Minibinder variants against a cyclic nucleotide-binding domain-containing protein

Target sequence: MITMLADLIQKKTGLNEEELAVVLSCFKPFTATKNKLLLEENAVADRLYFINKGCLRLYYSNEDHSISTRFMAFEHTFLTSIVSFISREPSPEYIQAVETSELLVISHYDFFHLRETIPAWDKMYIYILEYGLTVITSKLSSLLTQNATERYRSLLKNNPELIQRLSNANLAAYLNISPETLSRLKSHI

Starting binder, 67 residues: DEEEREMYREAIRVDEELIEAGKELLELISSGSDDSDDEIDAAIARIRKLIKIEKRLQEYAERRARQ

The site on this cyclic nucleotide-binding domain-containing protein comprised a helical stretch from Tyr125 to Leu144, a second patch around Val83, and neighbouring strands and loops that included Tyr60 and Arg70. All structures were predicted, and each effect reflects a computed interface score rather than a measurement. Mutations were made in the binder, and each variant was compared with the parent sequence, the best design up to that point.

With threonine in place of Gly22, in the binder's first helix, predicted binding was reduced. Neither design could be placed on the target reliably, so contacts offered no explanation.

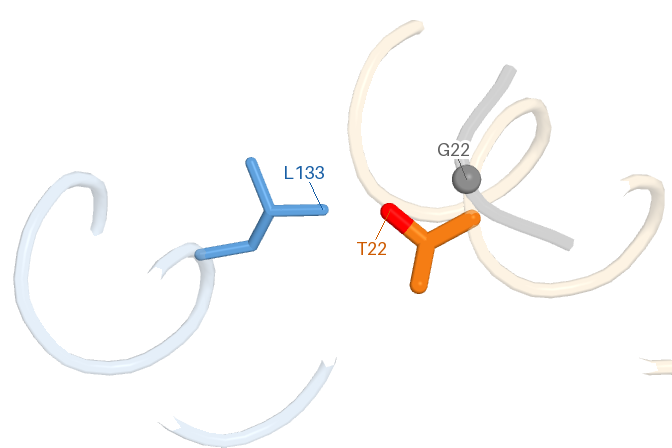
Threonine in place of Gly22 with target Leu133, showing the old residue in gray, the new in orange and the target in blue. Throughout, dashed lines are the polar contacts of just the one model drawn; the text goes by what most predictions agree on, which may be fewer bonds.

Isoleucine in place of Leu26 improved predicted binding greatly and became part of the parent sequence. The binder now had a credible pose, with Ile26 of the first helix against target Ile126 and Glu130. The differently branched side chain may have fitted that helical surface better.

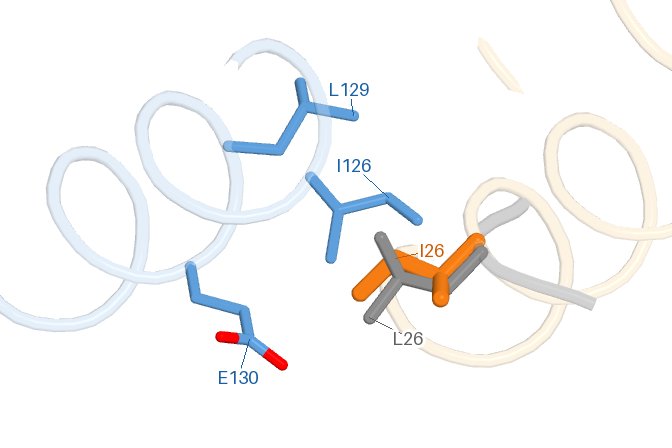
Isoleucine in place of Leu26, with target Ile126, Leu129 and Glu130.

Histidine in place of Arg48 and aspartate in place of Gln58, both in the second helix, made binding much less likely by the model. The old residues had hydrogen-bonded to the target backbone at Pro90 and Thr69, respectively. Both bonds disappeared, as did packing between position 58 and target Leu143. New salt bridges to target Lys139 evidently did not compensate.

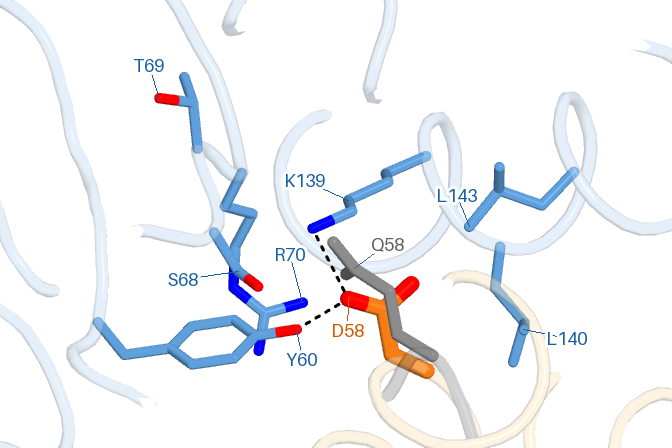
Aspartate in place of Gln58, with target Tyr60, Thr69, Lys139 and Leu143.

A variant with glutamate in place of Arg48 and methionine in place of Gln58 was inferior by the score. Met58 added packing on target Leu140, but the same two backbone bonds were lost. Glu48 also left target Val83 and lay against Glu89, where like charges may have repelled.

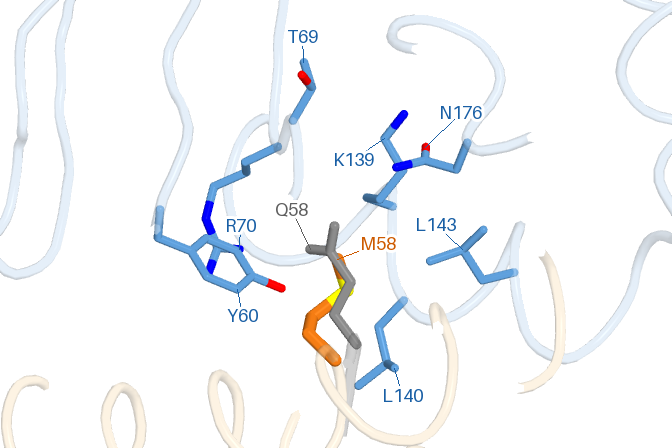
Methionine in place of Gln58, with target Tyr60, Lys139, Leu140 and Leu143.

The modelled interface improved with methionine in place of Ile51 and valine in place of Ala61, and both were kept. From the second helix, the longer Met51 retained target Val83 and Ile136 while reaching Pro92 and Glu93. Val61 added Leu140 to the existing Leu143 contact. Either gain in packing could have been responsible.

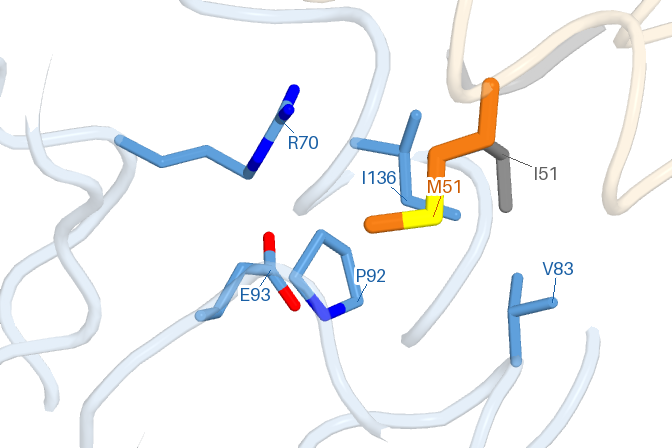
Methionine in place of Ile51, with target Val83, Pro92, Glu93 and Ile136.

Arginine in place of Asp15, together with isoleucine in place of Met51, reduced predicted binding sharply. In the first helix, Arg15 stayed against target Thr137 and gained a hydrogen bond to Ser141, while Ile51 no longer reached Pro92 or Glu93. The charge reversal, the shorter reach or both may have mattered.

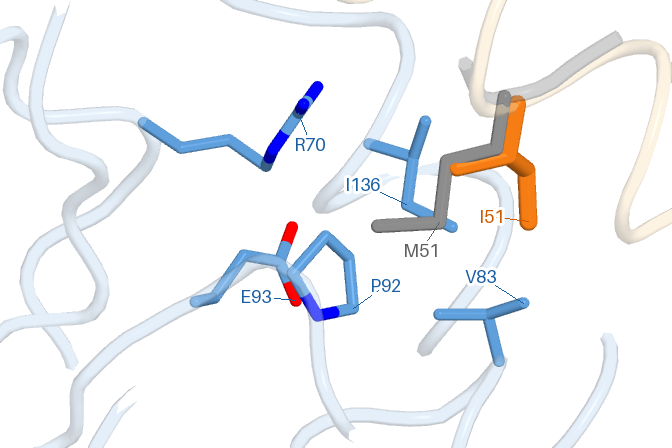
Isoleucine in place of Met51, with target Val83, Pro92, Glu93 and Ile136.

Predicted binding was essentially unchanged by isoleucine in place of Tyr8 and arginine in place of Leu18, so the parent sequence stood. Tyr8, early in the first helix, had rested on target Leu144, which isoleucine only grazed. Arg18 kept the contact with target Thr137 but approached the likewise positive Arg70. Packing gained elsewhere may have offset these drawbacks.

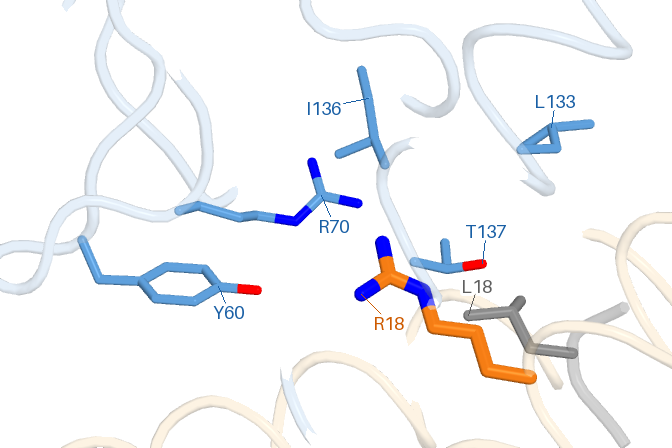
Arginine in place of Leu18, with target Arg70 and Thr137.

Combining isoleucine in place of Tyr8 with methionine in place of Arg48 gave a variant expected to be a much weaker binder. Ile8 again had little contact with target Leu144. Met48 kept Val83 and Glu89 and added Ser87, but brought no positive charge to the acidic Glu89. Since Ile8 had been tolerated in another pairing, losing arginine was the likelier cause, though it was not isolated.

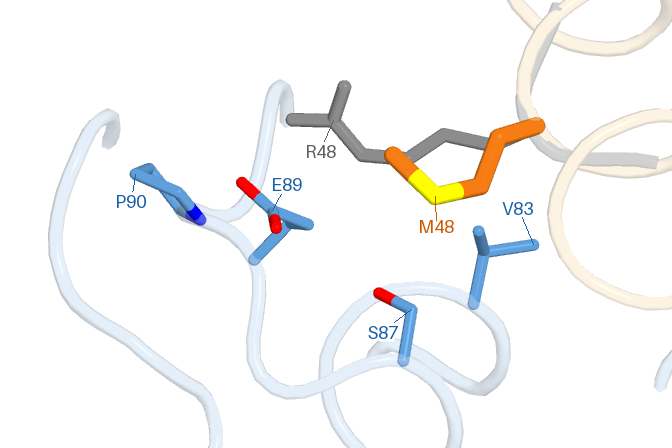
Methionine in place of Arg48, with target Val83, Ser87 and Glu89.

Alanine in place of Ile12 left the score about level and was not retained. This first-helix isoleucine had only brushed target Leu144 and alanine made no lasting contact, so there was probably little to lose.

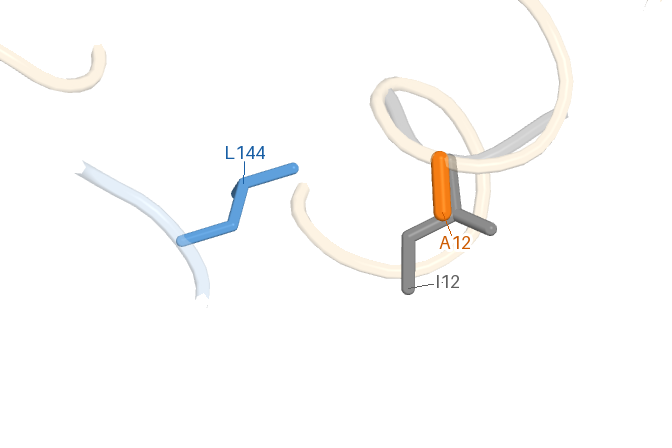
Alanine in place of Ile12, with target Leu144.

Tyrosine in place of Glu59, in the second helix, made little difference to predicted binding and was set aside. It kept the contact with target Asn62 and traded a hydrogen bond to the Glu63 backbone for one to Asp64, apparently an even exchange.

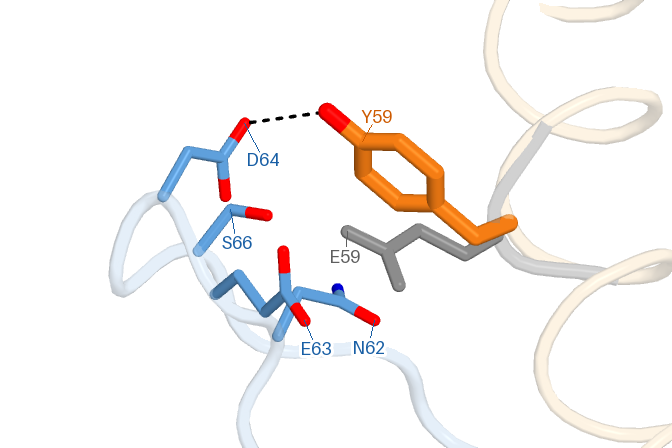
Tyrosine in place of Glu59, with target Asn62, Glu63 and Asp64.

With methionine in place of Ile26, the binder was about as likely to bind, by the model, and isoleucine stayed. Both nonpolar side chains lay against target Ile126, Leu129 and Glu130, suggesting some tolerance of shape here.

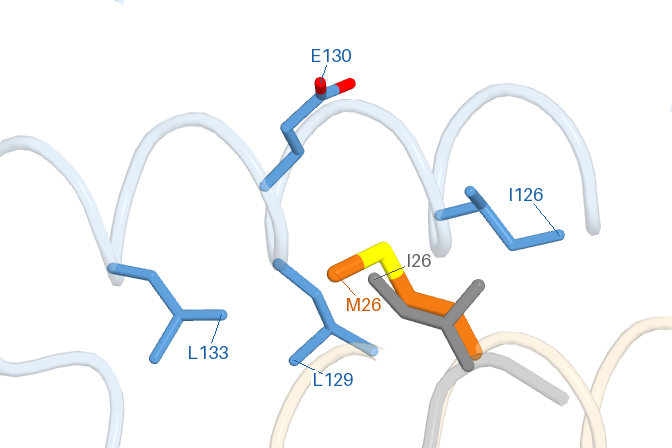
Methionine in place of Ile26, with target Ile126, Leu129 and Glu130.

The modelled interface deteriorated with leucine in place of Asp15 and leucine in place of Ile44. Leu15 extended its contacts from target Thr137 to Leu140 and Ser141, while Leu44, in the second helix, met Ile86 and Ser87 as before. Elsewhere, binder Ala11, Leu25 and Met51 each lost a contact, hinting at a shifted fit.

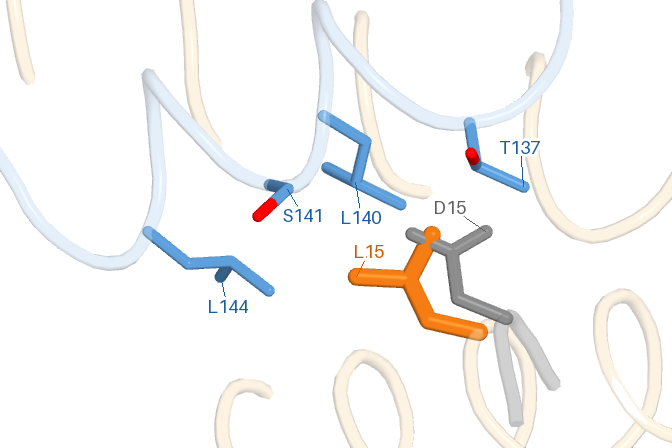
Leucine in place of Asp15, with target Thr137, Leu140 and Ser141.

Glycine in place of Ala11 and glutamine in place of Glu54 produced a variant superior by the score, which became the parent sequence. In the first helix, glycine gave up most of alanine's packing on target Leu140 and Leu144. In the second, Gln54 exchanged a salt bridge to target Arg70 for hydrogen bonds to Arg70 and the Ile136 backbone. Unlike glutamate, its amide can donate to a backbone carbonyl, which may have helped, though neither mutation was tested alone.

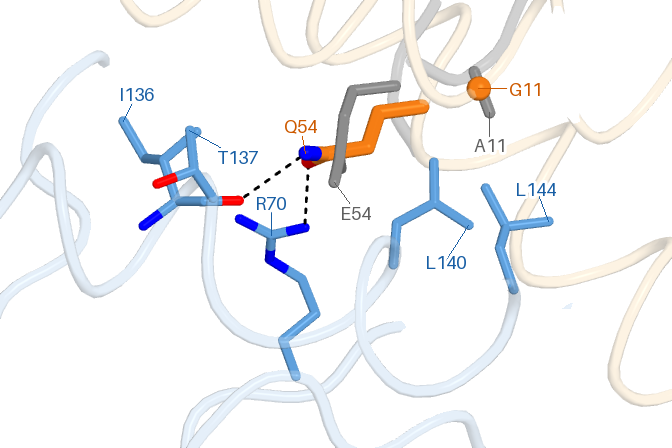
Glutamine in place of Glu54 and glycine in place of Ala11, with target Arg70, Ile136, Leu140 and Leu144.

Methionine in place of Arg48, paired with glutamate in place of Gln54, reduced predicted binding. The salt bridge to target Arg70 returned and the packing at both positions persisted, but the backbone bonds to target Pro90 and Ile136 were lost, plausibly explaining the decline.

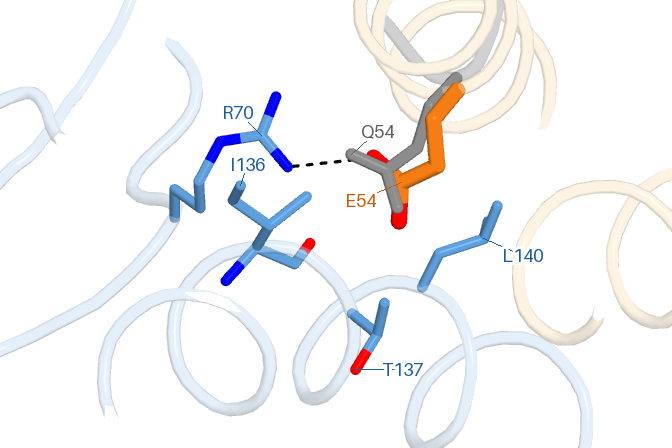
Glutamate in place of Gln54, with target Arg70, Ile136 and Leu140.

A variant carrying leucine in place of Asp15 and glutamate in place of Gln54 was far inferior by the score. Leu15 pressed against target Thr137, Leu140 and Ser141, which aspartate had only skimmed. Glu54 regained its salt bridge to Arg70, but backbone bonds to target Ile136 and, from binder Glu59, to Glu63 disappeared.

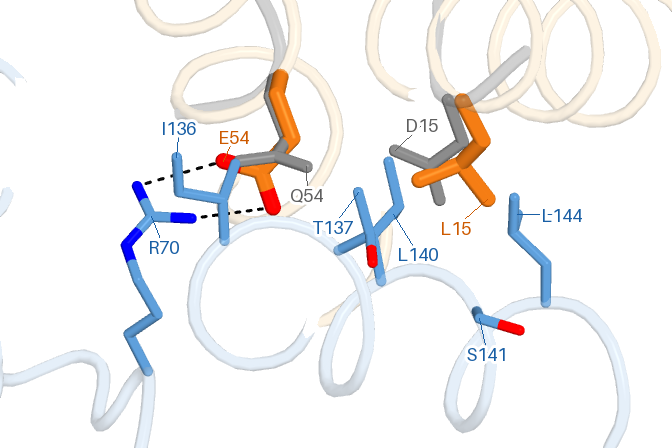
Glutamate in place of Gln54 and leucine in place of Asp15, with target Arg70, Ile136, Thr137 and Leu140.

On its own, leucine in place of Asp15 made binding far less likely by the model. It again added packing on target Thr137, Leu140 and Ser141, so the contacts did not explain the drop. Because variants with arginine here also fared poorly, this position may have needed a small or acidic side chain.

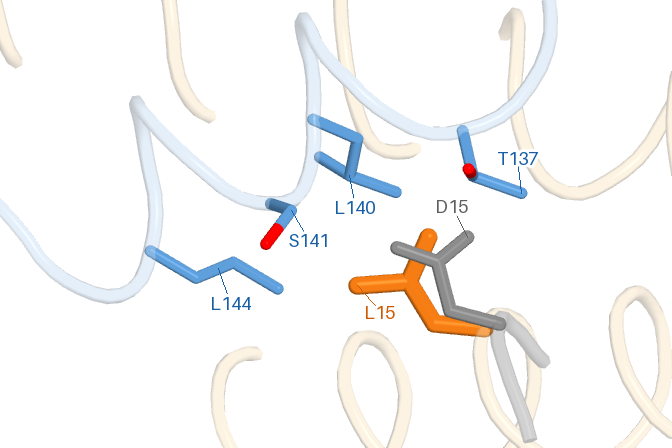
Leucine in place of Asp15, with target Thr137, Leu140, Ser141 and Leu144.

The best design carried Gly11, Ile26, Met51, Gln54 and Val61. It had a confidently modelled interface and was expected to be a much stronger binder than the starting design.

Final binder: DEEEREMYREGIRVDEELIEAGKELIELISSGSDDSDDEIDAAIARIRKLMKIQKRLQEYVERRARQ

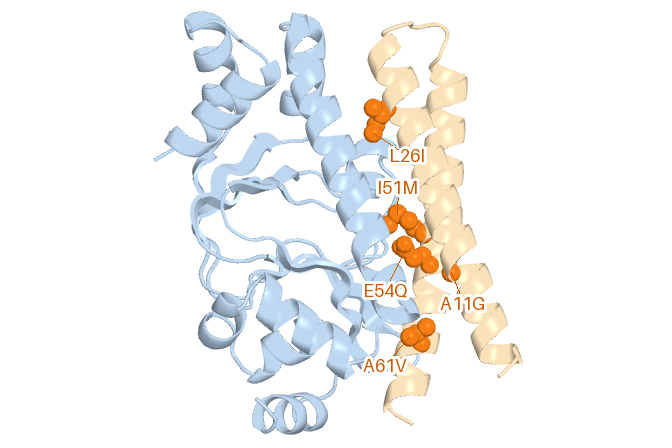
The final complex, with the target in pale blue, the binder in pale orange and side chains that differ from the start as orange spheres.

For this target, the predictions favored nonpolar packing supported by hydrogen bonds to its backbone. Binder position 26 suited isoleucine or methionine against target Leu129 and Glu130. Binder Leu18, Ile19, Ile44, Met51 and Leu57 supplied further packing across target Val83, Ile86, Ile136, Thr137 and Leu140. The preferred polar residues were Arg48, Gln54 and Gln58, long side chains that reached the target backbone at Pro90, Ile136 and Thr69, although the evidence for them came from paired mutations. Positions 12 and 59 tolerated the changes tried.

The predictions argued against giving up those backbone bonds for salt bridges or extra hydrophobic contact, and against threonine at position 22 in the starting design. They most clearly favored keeping Asp15 over leucine, despite the additional packing that leucine offered.